# Designing a minibinder for eukaryotic translation initiation factor 5A

The target is eukaryotic translation initiation factor 5A from Branchiostoma floridae.

Target sequence: MADALYLILTLTLLRSTYGEFESTNEAGAKCTYPMQASRLRQNDHVMLKGRPCKIVEIGSVAEEKHGHSKVTIVGVDIFTGQKYEEVVPSTHICDAPHVSRKVYPVMGVSDGVLETMDDEGRLRRDWKLPEGDLGKEIQTRVDRGDVNFLVTALSACGEEKVVGTKEYNYY

Starting binder sequence: SEQEEEDEAEEAAEAGLDEDELTDEQENRRIARMFRRFYRRLLGNNPAFARRLGGLVEKYADLIKKVQ

The predicted pose of the binder on its target:
Amino acid sequence: MADALYLILTLTLLRSTYGEFESTNEAGAKCTYPMQASRLRQNDHVMLKGRPCKIVEIGSVAEEKHGHSKVTIVGVDIFTGQKYEEVVPSTHICDAPHVSRKVYPVMGVSDGVLETMDDEGRLRRDWKLPEGDLGKEIQTRVDRGDVNFLVTALSACGEEKVVGTKEYNYY
Amino acid sequence: SEQEEEDEAEEAAEAGLDEDELTDEQENRRIARMFRRFYRRLLGNNPAFARRLGGLVEKYADLIKKVQ
Repeated sequence: MADALYLILTLTLLRSTYGEFESTNEAGAKCTYPMQASRLRQNDHVMLKGRPCKIVEIGSVAEEKHGHSKVTIVGVDIFTGQKYEEVVPSTHICDAPHVSRKVYPVMGVSDGVLETMDDEGRLRRDWKLPEGDLGKEIQTRVDRGDVNFLVTALSACGEEKVVGTKEYNYY
Repeated sequence: SEQEEEDEAEEAAEAGLDEDELTDEQENRRIARMFRRFYRRLLGNNPAFARRLGGLVEKYADLIKKVQ
């Protein structure tokens, strides 16, 4: 369908009826799965100090007793950027978070809140405009009518954050 | 409808994939599915308006072709 048809249809529908903004919570799903420390690799995710972290450095140190080797894990909190370090036995069972990274079209920004479209076709106001340069970029693009980008949303353990943009140049 | 069945089949095939695991074509289809669902919900809630809007869309589509 031509881009002009999408714009005309969207504007006409929004004037007569606008989409509803919804927020839903789903409960009961386990947000982590067990993972032995010796199986963790760089760029994996693991809970450190109760925070979902991306592993930026991992190494093992053999103890003088061969049955007690240790794994040193350095991770960065995927939401705050805080660095954490833990040393655990290689046989330790860690909690690994389910991490989701998905892109969504931006329909607008209102009162410092992103207006996005989810997989159900519903308009959402789930996320505040990010602070700093990323938020300024998004606001500027929305203000000038740029439709050639998506936002990247990061989710883990009930926490969500817009962490970037992705170029989208398809009709 | 046939379009709804195609959309659900595509979504099921992509279940559990993050953004970096989709091809560009799959990503484009996912975005298109979102917009189709959005418009279907709006038009389904207002069937008389949807019929009138369909006529307007055809009129503007013809006008755009003449300019291009």

Every structure and every effect on binding described here is a computational prediction, not a measurement.

## 1. L17W and R41Y

Binder loop residue L17 grazes target K102, while R41 in helix 2 hydrogen-bonds to the target backbone at E120 and G121. Are L17W and R41Y expected to enhance or reduce affinity?

They are expected to reduce it greatly, so the start remains the current lead. No reliable pose emerges. Losing arginine's hydrogen bonds or adding bulk to the loop could be responsible.

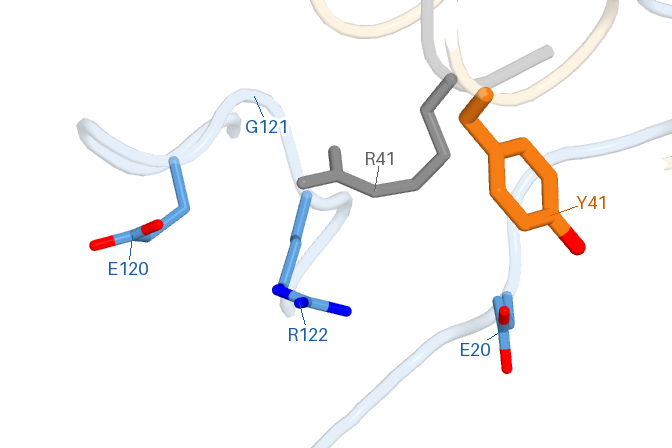
R41Y near target E120, G121 and R122, with the old side chain gray, the new one orange and target residues blue. These views use one predicted model apiece and draw its polar contacts as dashes; the text follows the consensus of the predictions, so the two can differ.

## 2. E27H, R30Q and L53M

In binder helix 2, E27 forms a salt bridge with target K166, and R30 pairs with target D119 while hydrogen-bonding to the V103 backbone. L53 in helix 3 touches target L9 and L13. Which way does predicted binding move with E27H, R30Q and L53M?

Sharply downward. The binder cannot be placed reliably, plausibly because two salt bridges disappear at once.

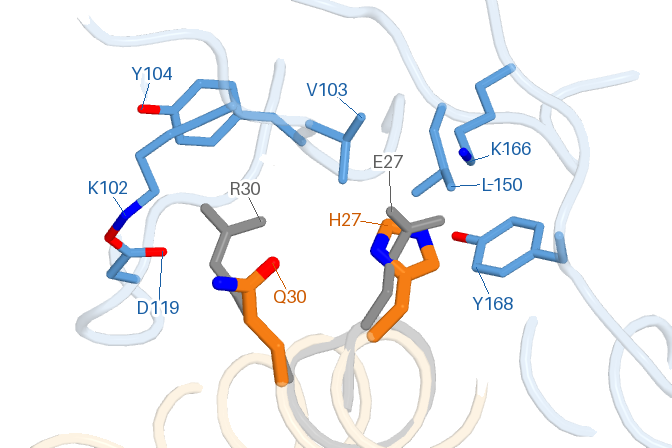
E27H and R30Q beside target V103, D119 and K166.

## 3. R30M, M34Q and Y60F

Binder R30 holds target V103 and D119, and M34, one turn along, lies against target Y104, P105 and M117 through D119. Y60 in helix 3 brushes target L5. After R30M, M34Q and Y60F, how does the design compare with the current lead?

It is predicted to bind far worse, with no dependable pose. Removing a paired charge while making a packing residue polar probably suits neither site.

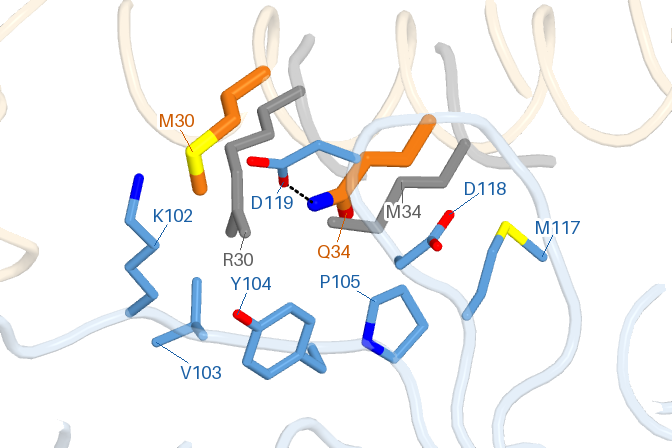
R30M and M34Q among target V103, Y104, P105, M117 and D119.

## 4. L43P, G44E and F49E

At the end of binder helix 2, L43 grazes target L13 and G44 makes no lasting contact. F49 in helix 3 rests on target L13. Do L43P, G44E and F49E impair binding?

No, predicted binding improves, and this design becomes the current lead. None of the new residues steadily touches the target, but the pose shifts. Binder E19 gains a salt bridge with target K166, and binder Y39 leaves target Y6. The benefit seems indirect, perhaps from weakening a competing hydrophobic attachment near the target's N-terminus.

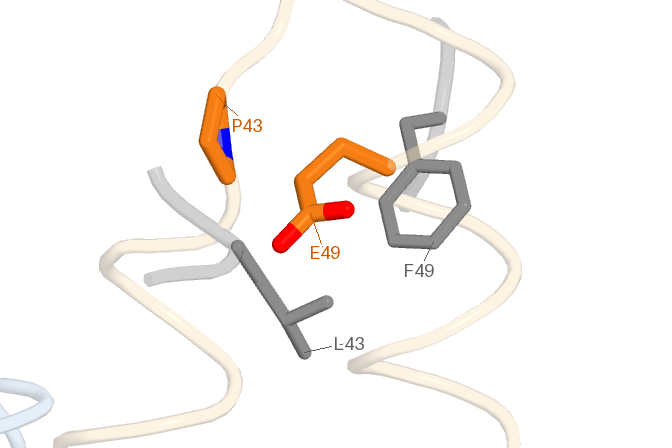
F49E and L43P, with the old binder laid onto the new pose.

## 5. M34F and R37K

Binder M34 packs between target Y104, P105 and M117. R37, also in helix 2, bonds to the backbone of target D119 and leans on E120. What is the binding outcome of M34F and R37K?

A predicted reduction. Both new residues keep the same partners, so their contacts do not explain it. A rigid ring may fit less well than flexible methionine.

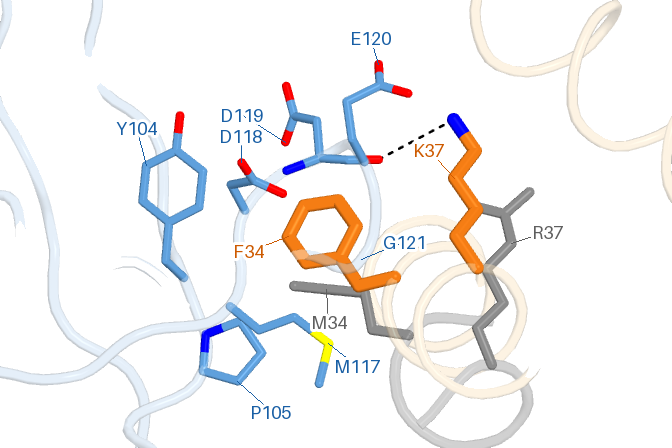
M34F and R37K against target Y104, P105, M117, D119 and E120.

## 6. D18N and L63H

Binder loop residue D18 touches target S100 and bonds to the R101 backbone. L63 in helix 3 meets target Y168. Would D18N and L63H be worth keeping?

Yes, modelled binding improves, and both carry forward. Binder N18 adds a hydrogen bond to the backbone of target V99, while H63 bonds to target Y168 and the Y170 backbone. Both new side chains can donate hydrogen bonds where the old ones cannot, so either could contribute.

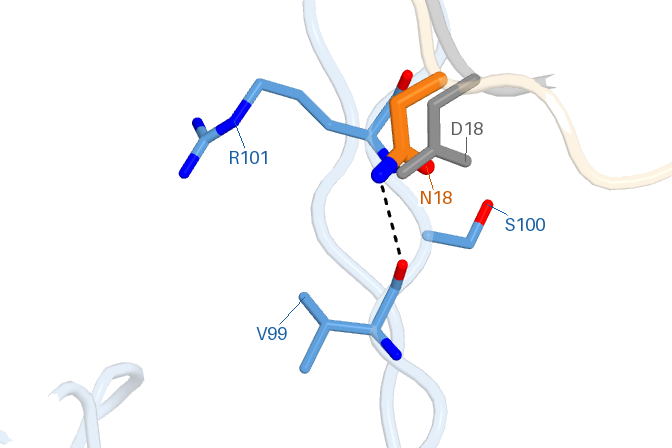
D18N alongside target V99, S100 and R101.

## 7. E11L and R30K

E11 in binder helix 1 sits near the similarly charged target D119 and E120. Binder R30 links target D119 and the V103 backbone. Should E11L and R30K raise or lower affinity?

They are expected to lower it greatly. Binder L11 hardly reaches target D119. K30 keeps the salt bridge but loses the backbone bond and sits near positive target K102. Charge alone seems insufficient: arginine's branched tip can serve two partners, although E11L may share the blame.

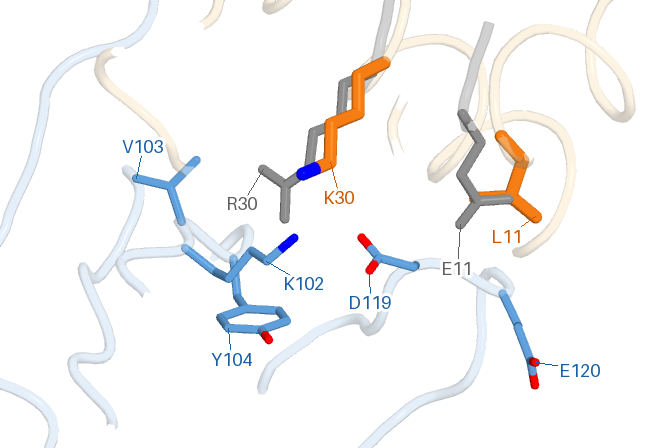
R30K and E11L near target K102, V103, D119 and E120.

## 8. M34R and F38L

Binder M34 covers target Y104, P105 and M117, and F38, a turn further on, contacts target M117, G121 and L123. In which direction do M34R and F38L move binding?

Downward, according to the prediction. Binder R34 gains a salt bridge with target D119 and a bond to the V103 backbone, but leaves Y104. Binder L38 loses target L123. The new arginine may compete with binder R30 for the same partners.

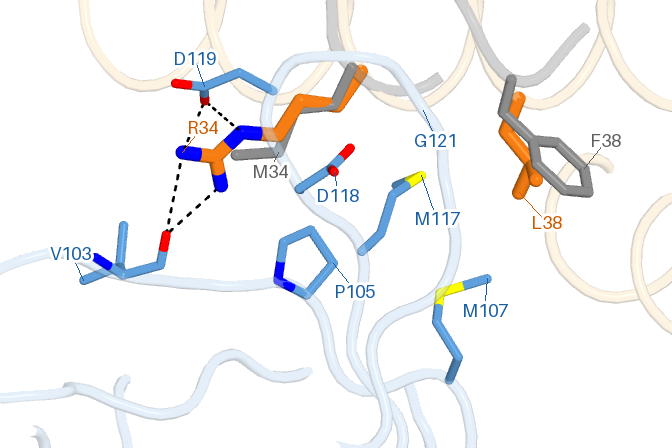
M34R and F38L beside target V103, M117, D119 and G121.

## 9. F38L, N45M and L56R

Binder F38 lies on target M117, G121 and L123, loop residue N45 has no stable partner, and L56 in helix 3 touches target V147. How does a design with F38L, N45M and L56R compare with the current lead?

It is predicted to bind better and takes over as the current lead. In a shifted pose, binder R56 bonds to the backbone of target V106 and packs against M107 and V147. Binder L38 again loses target L123, and M45 finds no steady contact. The added backbone bond is a plausible benefit, and tolerance of F38L here points toward M34R as the trouble in design 8.

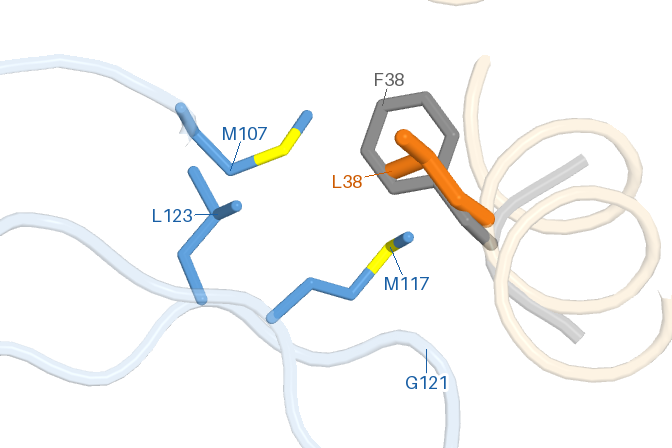
F38L with target M107, M117, G121 and L123.

## 10. E19A, R41L and R52H

Binder loop residue E19 pairs with target K166, R41 bonds to the target backbone at E120 and G121, and R52 in helix 3 pairs with target E115. Is binding impaired by E19A, R41L and R52H?

Yes, it is predicted to weaken. The pose shifts, and although binder A19 keeps a backbone-to-backbone bond with target R101, L41 merely rests on target R122 and H52 skims target E115. The missing salt bridges and hydrogen bonds probably account for the decline.

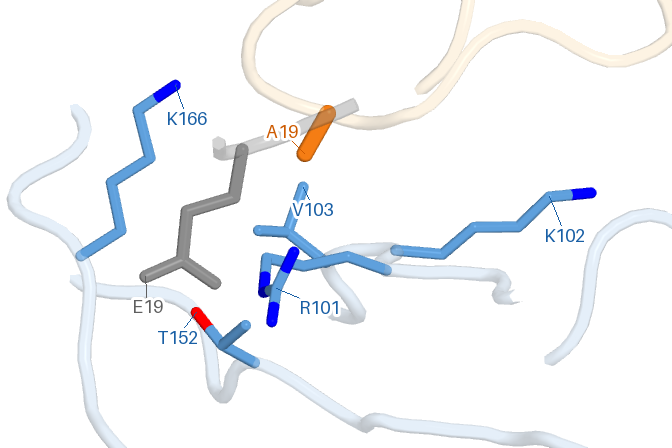
E19A near target R101, K102, V103 and K166.

## 11. E27H, R37F and R56I

Binder E27 now rests on target V103, while R37 and R56 bond to the target backbone at D119 and V106, respectively. What do E27H, R37F and R56I do to binding?

No meaningful change is predicted, so the current lead stays. The pose moves, and binder H27 makes only glancing contacts. F37 packs against target D119 and E120, and I56 against target M107 and V147. Packing may offset the two lost hydrogen bonds.

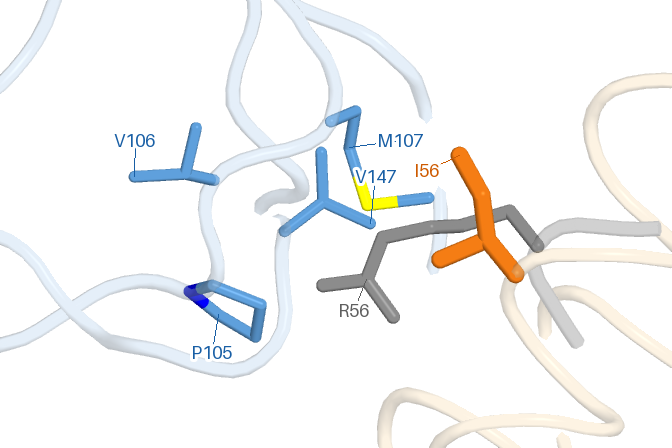
R56I beside target V106, M107 and V147.

## 12. E27Q, F35L and R37W

Along binder helix 2, E27 touches target V103, F35 covers target P105, M107 and M117, and R37 bonds to the backbone of target D119. Are E27Q, F35L and R37W worth adopting?

Yes, computed binding improves, and all three join the current lead. Binder Q27 stays on target V103, W37 lies across target D119 and E120, and L35 makes little contact. As the pose shifts, binder L38 reaches target M107 and L123, and N28 bonds to target Y168. A smaller residue at 35 may let the helix settle while tryptophan adds surface, but neither effect is isolated.

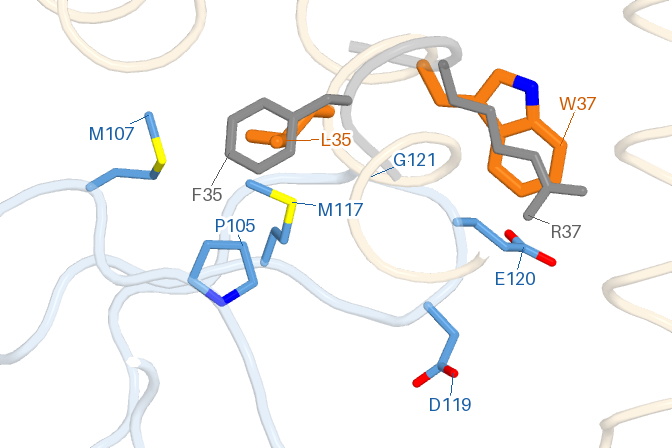
R37W and F35L with target P105, M107, M117, D119 and E120.

## 13. N28Q, L35I and R56L

In binder helix 2, N28 bonds to target Y168 and L35 grazes target P105 and M117. Binder R56 now bonds to the target backbone at both V106 and D146. Are N28Q, L35I and R56L likely to strengthen or weaken affinity?

They are expected to weaken it severely, and no trustworthy pose results. Leucine cannot replace arginine's hydrogen bonds, though the longer glutamine or beta-branched isoleucine might also disturb the fit.

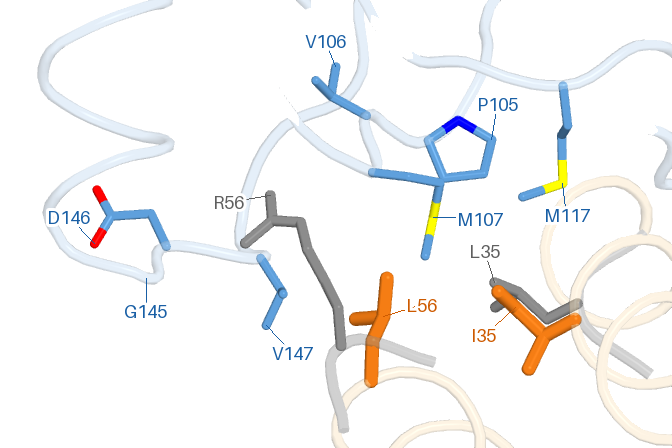
R56L and L35I near target P105, V106, M117 and D146.

## 14. Q27I, W37R and R56D

Binder Q27 contacts target V103, W37 covers target D119 and E120, and R56 holds the target backbone at V106 and D146. Which way does binding go with Q27I, W37R and R56D?

Steeply downward in the prediction. Binder I27 meets target K166 and R37 regains its bond to the target D119 backbone, but D56 only brushes target M107. Short, negative aspartate is probably a poor partner for backbone carbonyls.

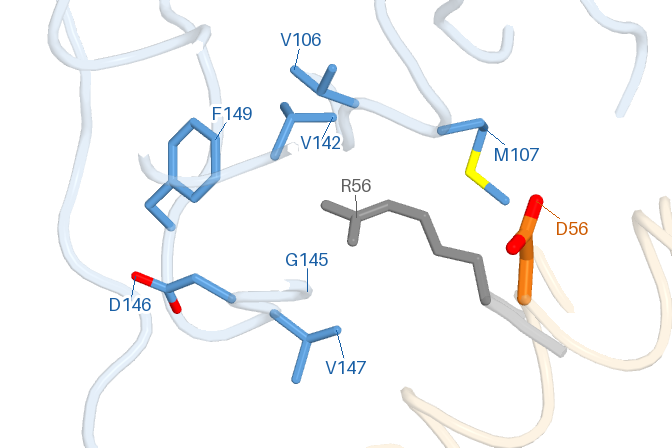
R56D among target V106, M107, D146 and V147.

## 15. E19Q, R30L and R52Q

Binder E19, R30 and R52 form salt bridges with target K166, D119 and E115, respectively. Following E19Q, R30L and R52Q, how does binding compare with the current lead?

It is predicted to be far worse, and the binder's placement becomes uncertain. Neutralizing three paired charges likely removes too many anchors.

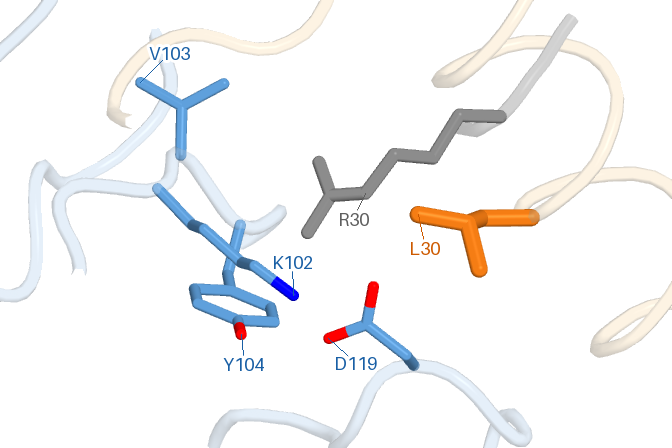
R30L near target V103, Y104 and D119.

## 16. R56F and H63D

Binder R56 bonds to the target backbone at V106 and D146, while H63 nestles among target V147, N148, Y168 and Y170. Do R56F and H63D impair binding?

Yes, modelled binding declines. Binder F56 packs against target V106, M107 and V147 without hydrogen bonds, and D63 retains only target Y170. Both substitutions plausibly loosen helix 3's hold.

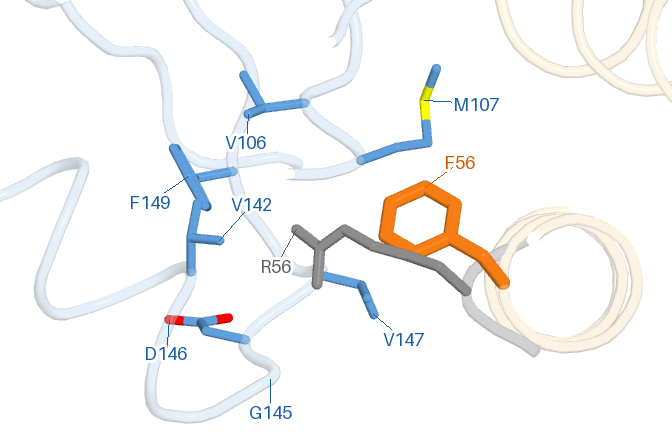
R56F beside target V106, M107, D146 and V147.

## What this target wants

Design 12 is the best overall, predicted to bind far better than the start and with a confidently modelled interface. It carries D18N, E27Q, F35L, R37W, F38L, L43P, G44E, N45M, F49E, L56R and L63H.

Final binder sequence: SEQEEEDEAEEAAEAGLNEDELTDEQQNRRIARMLRWLYRRLPEMNPAEARRLGGRVEKYADHIKKVQ

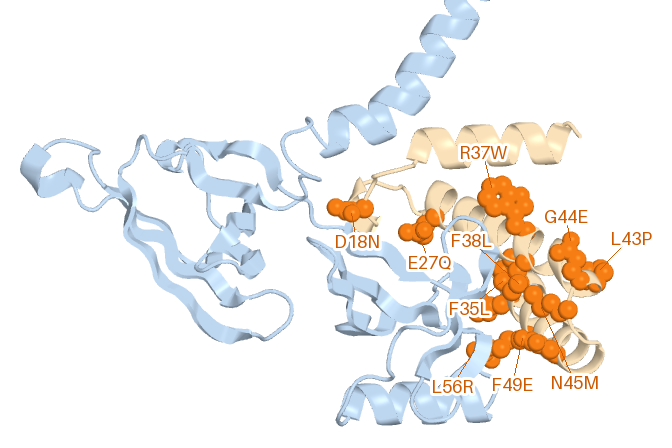
The final complex, with the target pale blue, the binder pale orange and substituted side chains as orange spheres.

The predictions favor side chains that hydrogen-bond to the target's exposed backbone: binder N18, R30, R41, R56, Y60 and H63. They also favor salt bridges from binder E19, R30 and R52 to target K166, D119 and E115. Arginine at 30 has the strongest support, since every design replacing it fares far worse. Arginine also suits 56, although one design with isoleucine there holds level.

For packing, the predictions favor flexible methionine at binder position 34, leucine at 35 and 38, and tryptophan at 37, with I31 against target P105, L150 and Y168. They disfavor removing paired charges, placing aspartate at binder 56 or 63, and putting aromatic, polar or charged residues at 34. Because every design changes several residues together, each single-position preference remains an inference.